The target was a eukaryotic cyclin-dependent kinases regulatory subunit.

Target sequence: MPSAPHYSSKYYDDKYEYRHVILPSEISSLIPRDVLLTEDECRKLGIRQSDGWEHYANHKPEPHILLFRRPHSGIPNDVDYL

Starting nanobody: DVQLVESGGGLVQPGGSLRLSCAASGFTSSLSGMGWFRQAPGKEREFIGAIILILDTAYYAVSEKGRFTISRDNSKNTLYLQMNSLRPEDTAVYYCAARGPGRSDFAEPESFGYWGQGTLVTVSS

Predicted structure:
């Protein structure tokens, strides 16, 4: 059985909230590194996120790490800005 | 031990259509992608497009003008290339290619480990 994706906590800038998802190698190796996925394609791979997350980049040094963002919904008091 | 066999090539008039088939056999469950390349005389192999198998989604070369469509019949392990509005410059040997798991770029011939023998398409009046 393949491992499940690992989800980071959220982080923020002035425009977006962000998250990254670490895919197990069994899943990430099925996708070329130069392809960005739609929400539906992400769900087909077992990525479970609420609506509106855009896969906007792959992490260059470790492309099994997928970078997601969506428009800013408000910054909670206790979030990590790093 | 994946084998790919193309068929459907031949002579066609400009403006015509042709559908190529690629039958895959062997350990096809190990594949992550299948696609089409072509090679005109004196030129390097050119990526046309490929399907990411787990997504069943076709991705095409940036230069592709929308005349070609890639599809798949899962029940027969068969990949298709539908070519419409053919022109003399489409004359080439067309290759089916397949790849196993890996994070290399989709358009690179080196990322495909399995190749068919090719089928000749000639577009001439």
């Amino acid at each position: 059985m393949p491992s499940a994706p690992h989800y980071s906590s959220k982080y923020y800038d002035d425009k977006y909230e962000y998250r990254h998802v670490i895919l197990p190698s069994e899943i990430s190796s099925l996708i070329p590194r130069d392809v960005l996925l739609t929400e539906d394609e992400c769900r087909k791979l077992g990525i479970r996120q609420s609506d509106g997350w855009e896969h906007y980049a792959n992490h260059k040094p470790e492309p099994h790490i997928l970078l997601f963002r969506r428009p800013h919904s408000g910054i909670p008091n206790d979030v990590d800005y790093l | 031990d994946v084998q790919l066999v193309e068929s459907g090539g031949g002579l066609v008039q400009p403006g015509g259509s042709l559908r190529l088939s690629c039958a895959a056999s062997g350990f096809t469950s190990s594949l992550s992608g299948m696609g089409w390349f072509r090679q005109a005389p004196g030129k390097e192999r050119e990526f046309i497009g490929a399907i990411i198998l787990i997504l069943d989604t076709a991705y095409y070369a940036v230069s592709e003008k929308g005349r070609f469509t890639i599809s798949r019949d899962n029940s027969k392990n068969t990949l298709y290339l539908q070519m419409n509005s053919l022109r003399p410059e489409d004359t080439a040997v067309y290759y089916c290619a397949a790849r196993g798991p890996g994070r290399s770029d989709f358009a690179e011939p080196e990322s495909f480990g399995y190749w068919g023998q090719g089928t000749l398409v000639t577009v001439s009046s």

Every structure and outcome here was computed rather than measured, with each effect judged by comparing predicted interfaces.

## Design 1: Ile54 and Gly102

We began with the starting nanobody as our reference. Mutating its Ile54 to Ala and Gly102 to Leu was predicted to make it bind worse. Ile54, in CDR2, had rested against the target's Leu30 and Leu45, while Gly102, in CDR3, shared a backbone hydrogen bond with target Ser29. No reliable pose emerged, so lost hydrophobic packing was only one possible cause.

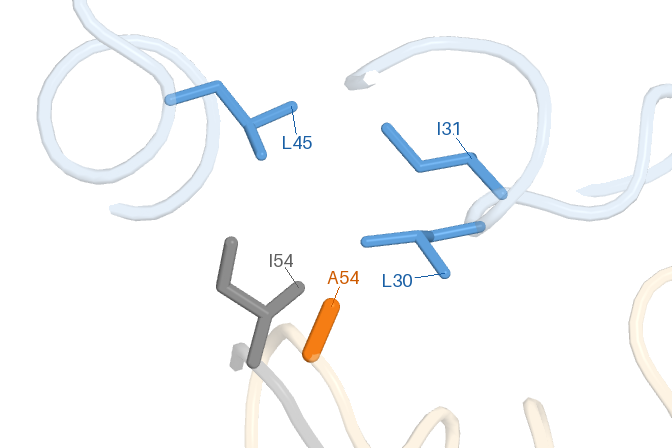
Binder Ile54 to Ala, with the old side chain gray, the new one orange, and target Leu30, Ile31 and Leu45 blue. Each close-up shows one of several predicted models, with close polar atoms joined by dashes; some don't hold up in repeat predictions, and the text doesn't count them.

## Design 2: Ile52 and Asp105

With Ile52 to Leu and Asp105 to Ser, predicted binding was about the same, and the reference stayed. Leucine kept contact with target Pro32 but lost Val35. Serine traded a salt bridge to target Arg33 for a hydrogen bond, while removing a negative charge beside target Asp34. Those effects may have cancelled.

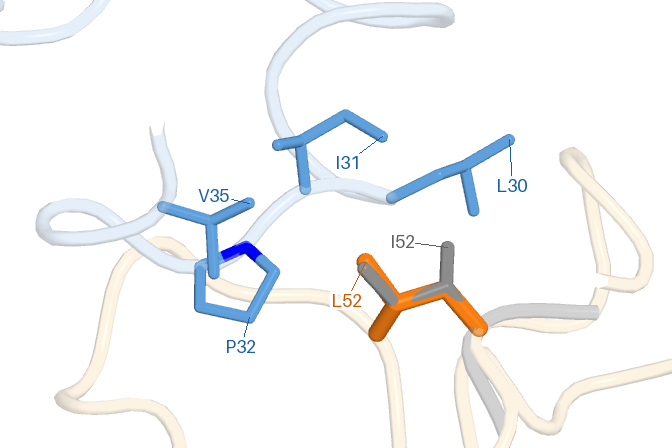
Ile52 to Leu, with target Pro32 and Val35.

## Design 3: Ser32 and Phe106

Next came Ser32 to Asp with Phe106 to Tyr, expected to give a weaker binder. Ser32, in CDR1, had touched target Leu30, and Phe106 had lain against target Pro32. Both mutations added polarity at nonpolar contacts, but the complex was too uncertain to blame either.

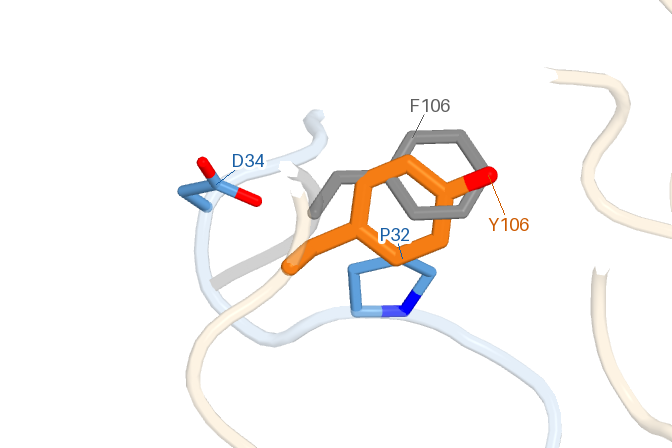
Phe106 to Tyr, overlaid on the reference pose, with target Pro32 and Asp34.

## Design 4: Ile52

Ile52 to His alone was predicted to bind far worse. The variant could not be placed confidently, but a polar ring plausibly suited target Pro32 and Val35 less well than an aliphatic side chain.

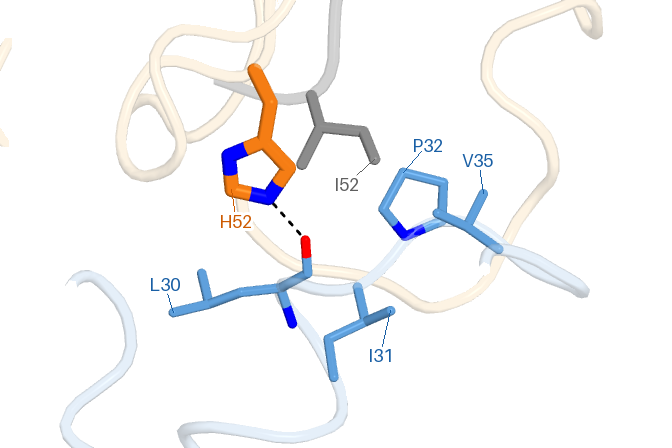
Ile52 to His, near target Leu30, Ile31, Pro32 and Val35.

## Design 5: Ser32

What about Ser32 to Asp by itself? We got a far weaker predicted binder, with no dependable pose. Stripping water from a charge beside target Leu30 may have been costly. Since this mutation did harm unaided, design 3 was no evidence against Tyr106.

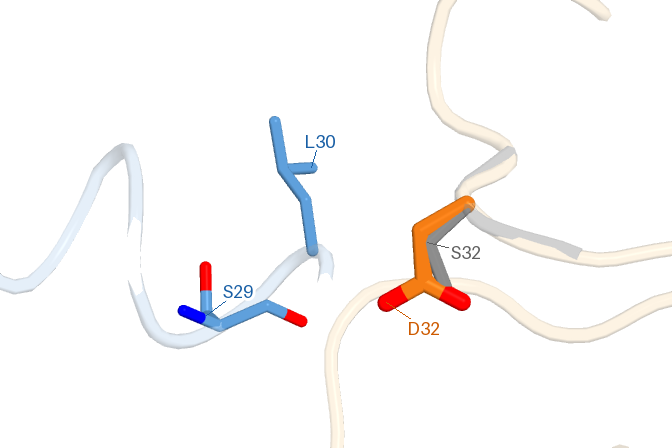
Ser32 to Asp, overlaid on the reference pose, with target Ser29 and Leu30.

## Design 6: Ile52 and Gly102

Ile52 to Arg together with Gly102 to Met was expected to bind far worse. Arginine put a long, charged side chain where isoleucine had met target Pro32 and Val35. That seemed a likely problem, although the geometry was unresolved and methionine's share unknown.

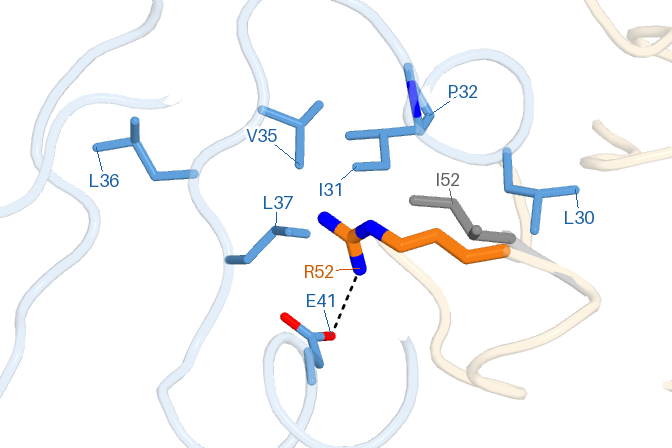
Ile52 to Arg, with target Pro32, Val35, Leu37 and Glu41.

## Design 7: Ser32

For Ser32 to Asn, the prediction was worse binding. Asparagine is neutral, so charge could not be the whole difficulty beside target Leu30. Perhaps a larger polar group fitted poorly, though we had no trustworthy structure to check.

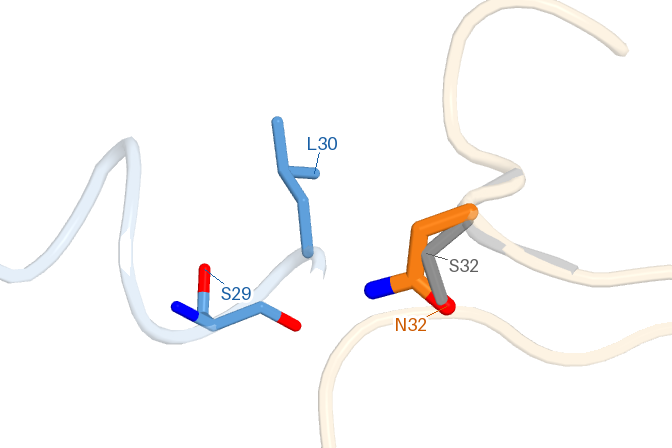
Ser32 to Asn, overlaid on the reference pose, with target Ser29 and Leu30.

## Design 8: Phe106

Phe106 to Leu was predicted to bind better, and this design became the reference. Leucine preserved the packing against target Pro32 and the backbone hydrogen bond to Asp34. It also reached target Val35, which binder Ile52 stopped touching. A branched aliphatic group may have fitted this hydrophobic patch better than a flat ring.

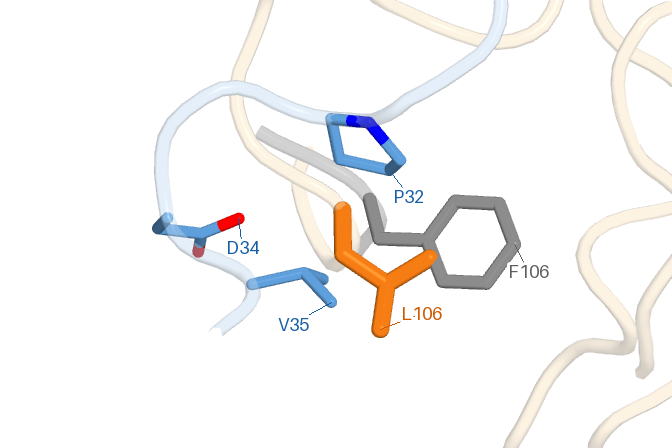
Phe106 to Leu, with target Pro32, Asp34 and Val35.

## Design 9: Gly102 and Arg103

On that background, Gly102 to Asn plus Arg103 to Asn gave a weaker predicted binder. Position 102 kept its backbone bond to target Ser29. Arg103, however, had lain against target Ser28, Arg33 and Pro63 and hydrogen-bonded to the backbone of Ile31, Pro32 and Pro63. Asn103 made only a backbone bond to target Arg33, while binder Ser104 lost its own. Losing arginine's network was the likelier cause.

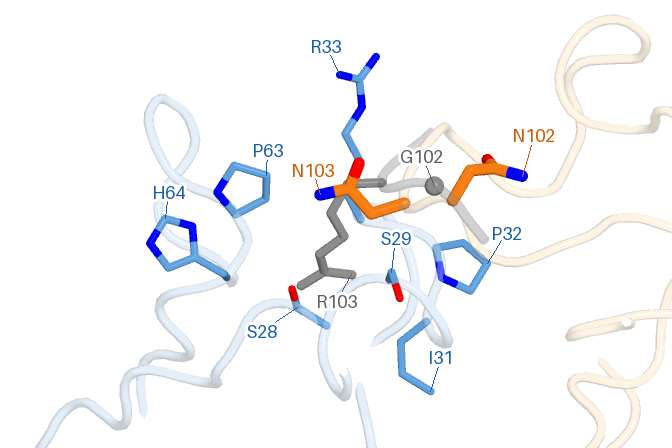
Arg103 to Asn and Gly102 to Asn, with target Ser29, Ile31, Pro32, Arg33 and Pro63.

## Design 10: Ile52 and Arg103

Ile52 to Leu with Arg103 to Lys was expected to bind worse. Leu52 added contact with target Val35. Lys103 bonded to the backbone of target Ser28, Ile31 and Arg33, but the bonds to Pro32 and Pro63 disappeared, as did binder Ser104's bond to Arg33. Positive charge alone apparently could not replace arginine's broad array of hydrogen-bond donors.

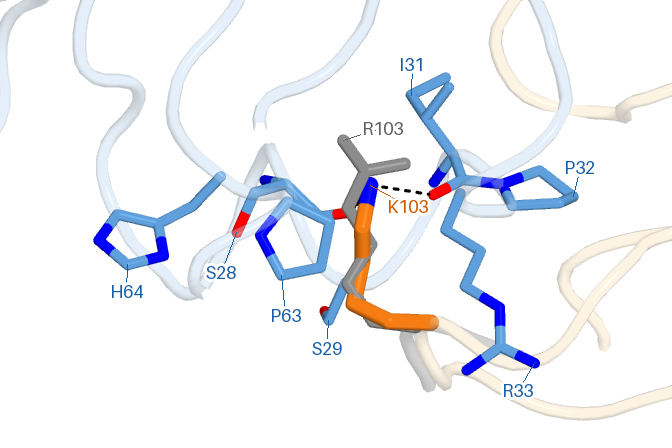
Arg103 to Lys, with target Ser28, Ile31, Pro32, Arg33 and Pro63.

## Design 11: Ile54 and Leu106

Combining Ile54 to Val and Leu106 to Gly made predicted binding far worse. Both removed hydrophobic bulk, the first from target Leu30 and Leu45, the second from Pro32 and Val35. Glycine may also have loosened CDR3, but no convincing complex was obtained.

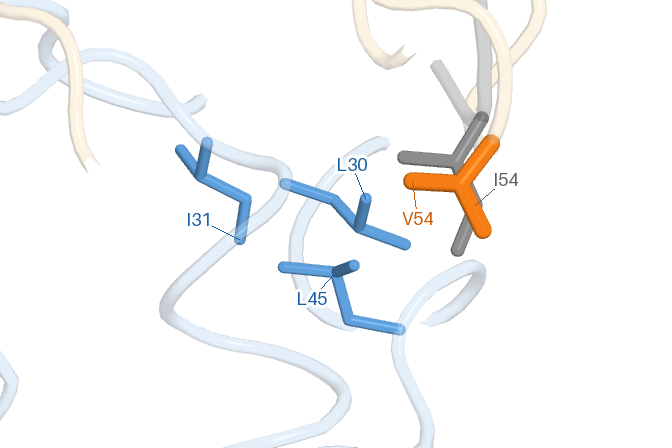
Ile54 to Val, with target Leu30, Ile31 and Leu45.

## Design 12: Ser32 and Tyr59

A much weaker binder was expected from Ser32 to Met with Tyr59 to Asn. Tyr59 had both touched target Val35 and hydrogen-bonded to Glu41. Asparagine was probably too short for both jobs, and methionine may have crowded target Leu30. The pose was too doubtful to tell.

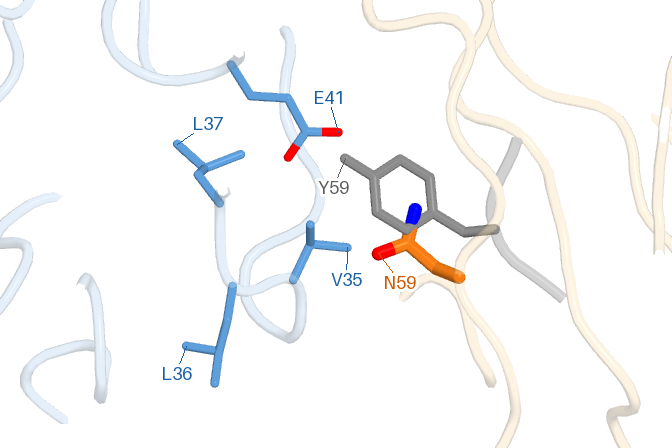
Tyr59 to Asn, with target Val35, Leu37 and Glu41.

## Design 13: Thr57 and Gly102

Thr57 to Ser and Gly102 to Lys gave a stronger predicted binder, and both entered the reference. Serine kept the hydrogen bond to target Glu41 without threonine's packing, and lysine kept the backbone bond to target Ser29. These contacts did not explain the gain.

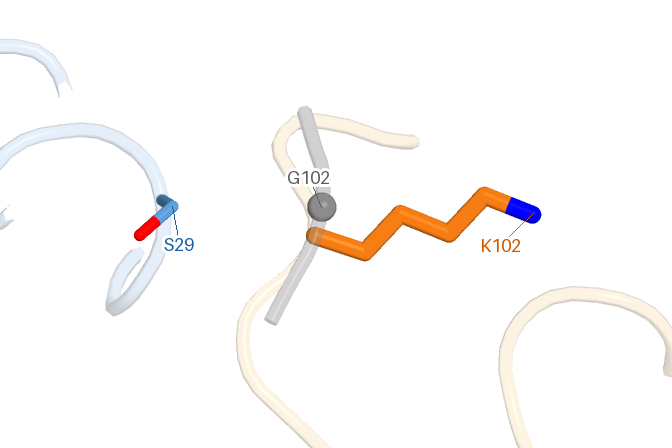
Gly102 to Lys, beside target Ser29.

## Design 14: Asp105 and Pro109

With Asp105 to Glu and Pro109 to Glu, the nanobody was predicted to bind worse. The salt bridge to target Arg33 gave way to a backbone hydrogen bond, and binder Arg103 lost its contact with target Ser28 and its bonds to Ile31 and Pro32. Position 109 had no persistent target contact before or after. Either mutation might have shifted CDR3.

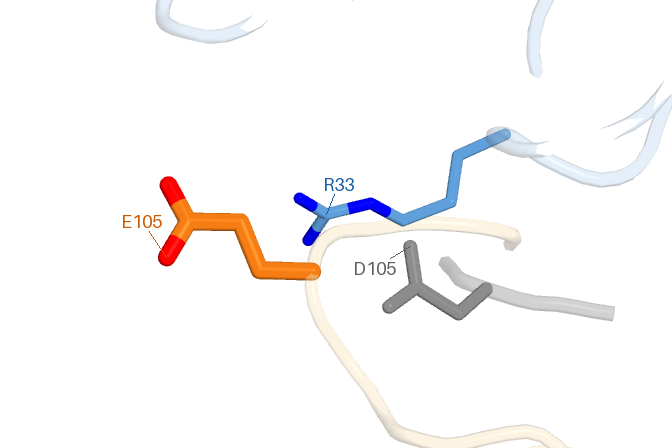
Asp105 to Glu beside target Arg33, with the reference overlaid on the new pose.

## Design 15: Ser32 and Asp105

Ser32 to Thr with Asp105 to Pro was expected to be a stronger binder, and took over as the reference. Threonine stayed against target Leu30. Proline still touched target Arg33, giving up the salt bridge but removing the like charge near Asp34. Binder Ile52 and Arg103 gained packing with target Ile31, and binder Leu55 with target Leu37, while binder Pro101 left target Ser29 and Leu30. Less repulsion, a stiffer loop or threonine's extra methyl group could each have helped.

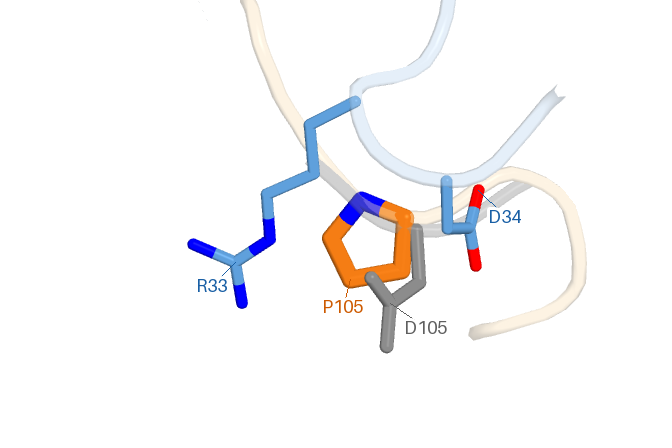
Asp105 to Pro, with target Arg33 and Asp34.

## Design 16: Ile52 and Ile54

Ile52 to Asn alongside Ile54 to Val was predicted to bind far worse. Ile52 had covered target Ile31 and Pro32, and Ile54 had covered target Leu30 and Leu45. Making CDR2 smaller and more polar probably undermined that packing, although the new arrangement remained uncertain.

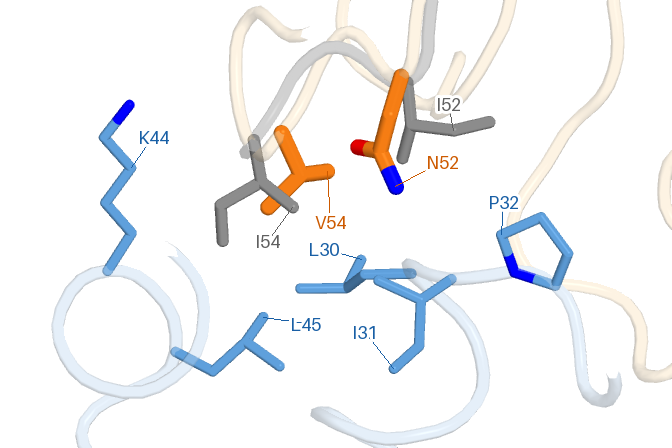
Ile54 to Val and Ile52 to Asn, overlaid on the reference pose, with target Leu30, Ile31, Pro32 and Leu45.

## What the predictions favored

The best overall was design 15, predicted to bind far better than the start. It carried Ser32 to Thr, Thr57 to Ser, Gly102 to Lys, Asp105 to Pro and Phe106 to Leu, of which only the last was tested alone.

Final nanobody: DVQLVESGGGLVQPGGSLRLSCAASGFTSSLTGMGWFRQAPGKEREFIGAIILILDSAYYAVSEKGRFTISRDNSKNTLYLQMNSLRPEDTAVYYCAARGPKRSPLAEPESFGYWGQGTLVTVSS

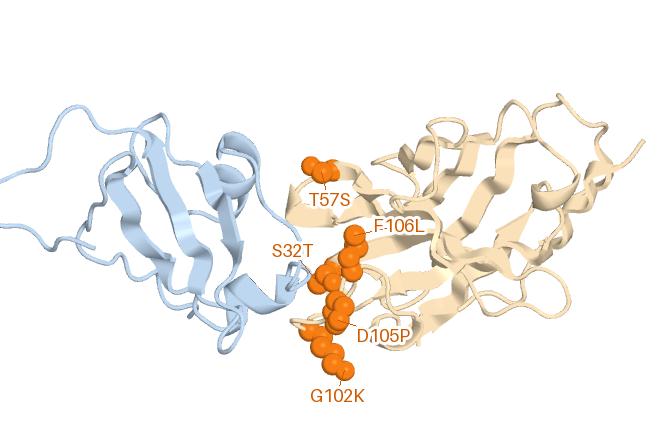
The final complex, with the target pale blue, the binder pale orange and side chains that differ from the start as orange spheres.

So what did this target want? The predictions favored aliphatic side chains at binder positions 52, 54, 55 and 106, covering target Leu30, Ile31, Pro32, Val35, Leu37 and Leu45. Around them, binder Ser57 and Tyr59 offered hydroxyl groups to target Glu41, and binder Arg103 gripped the target's backbone. Position 32 suited a small residue, serine or threonine. Position 102 bonded through its backbone and accepted lysine, while position 105 accepted proline and needed no salt bridge.

The predictions argued against polar or charged residues at binder position 52, and against aspartate or asparagine at 32. With less certainty, because those mutations came in pairs, they also discouraged replacing Arg103 or shortening Ile54, Tyr59 or Leu106.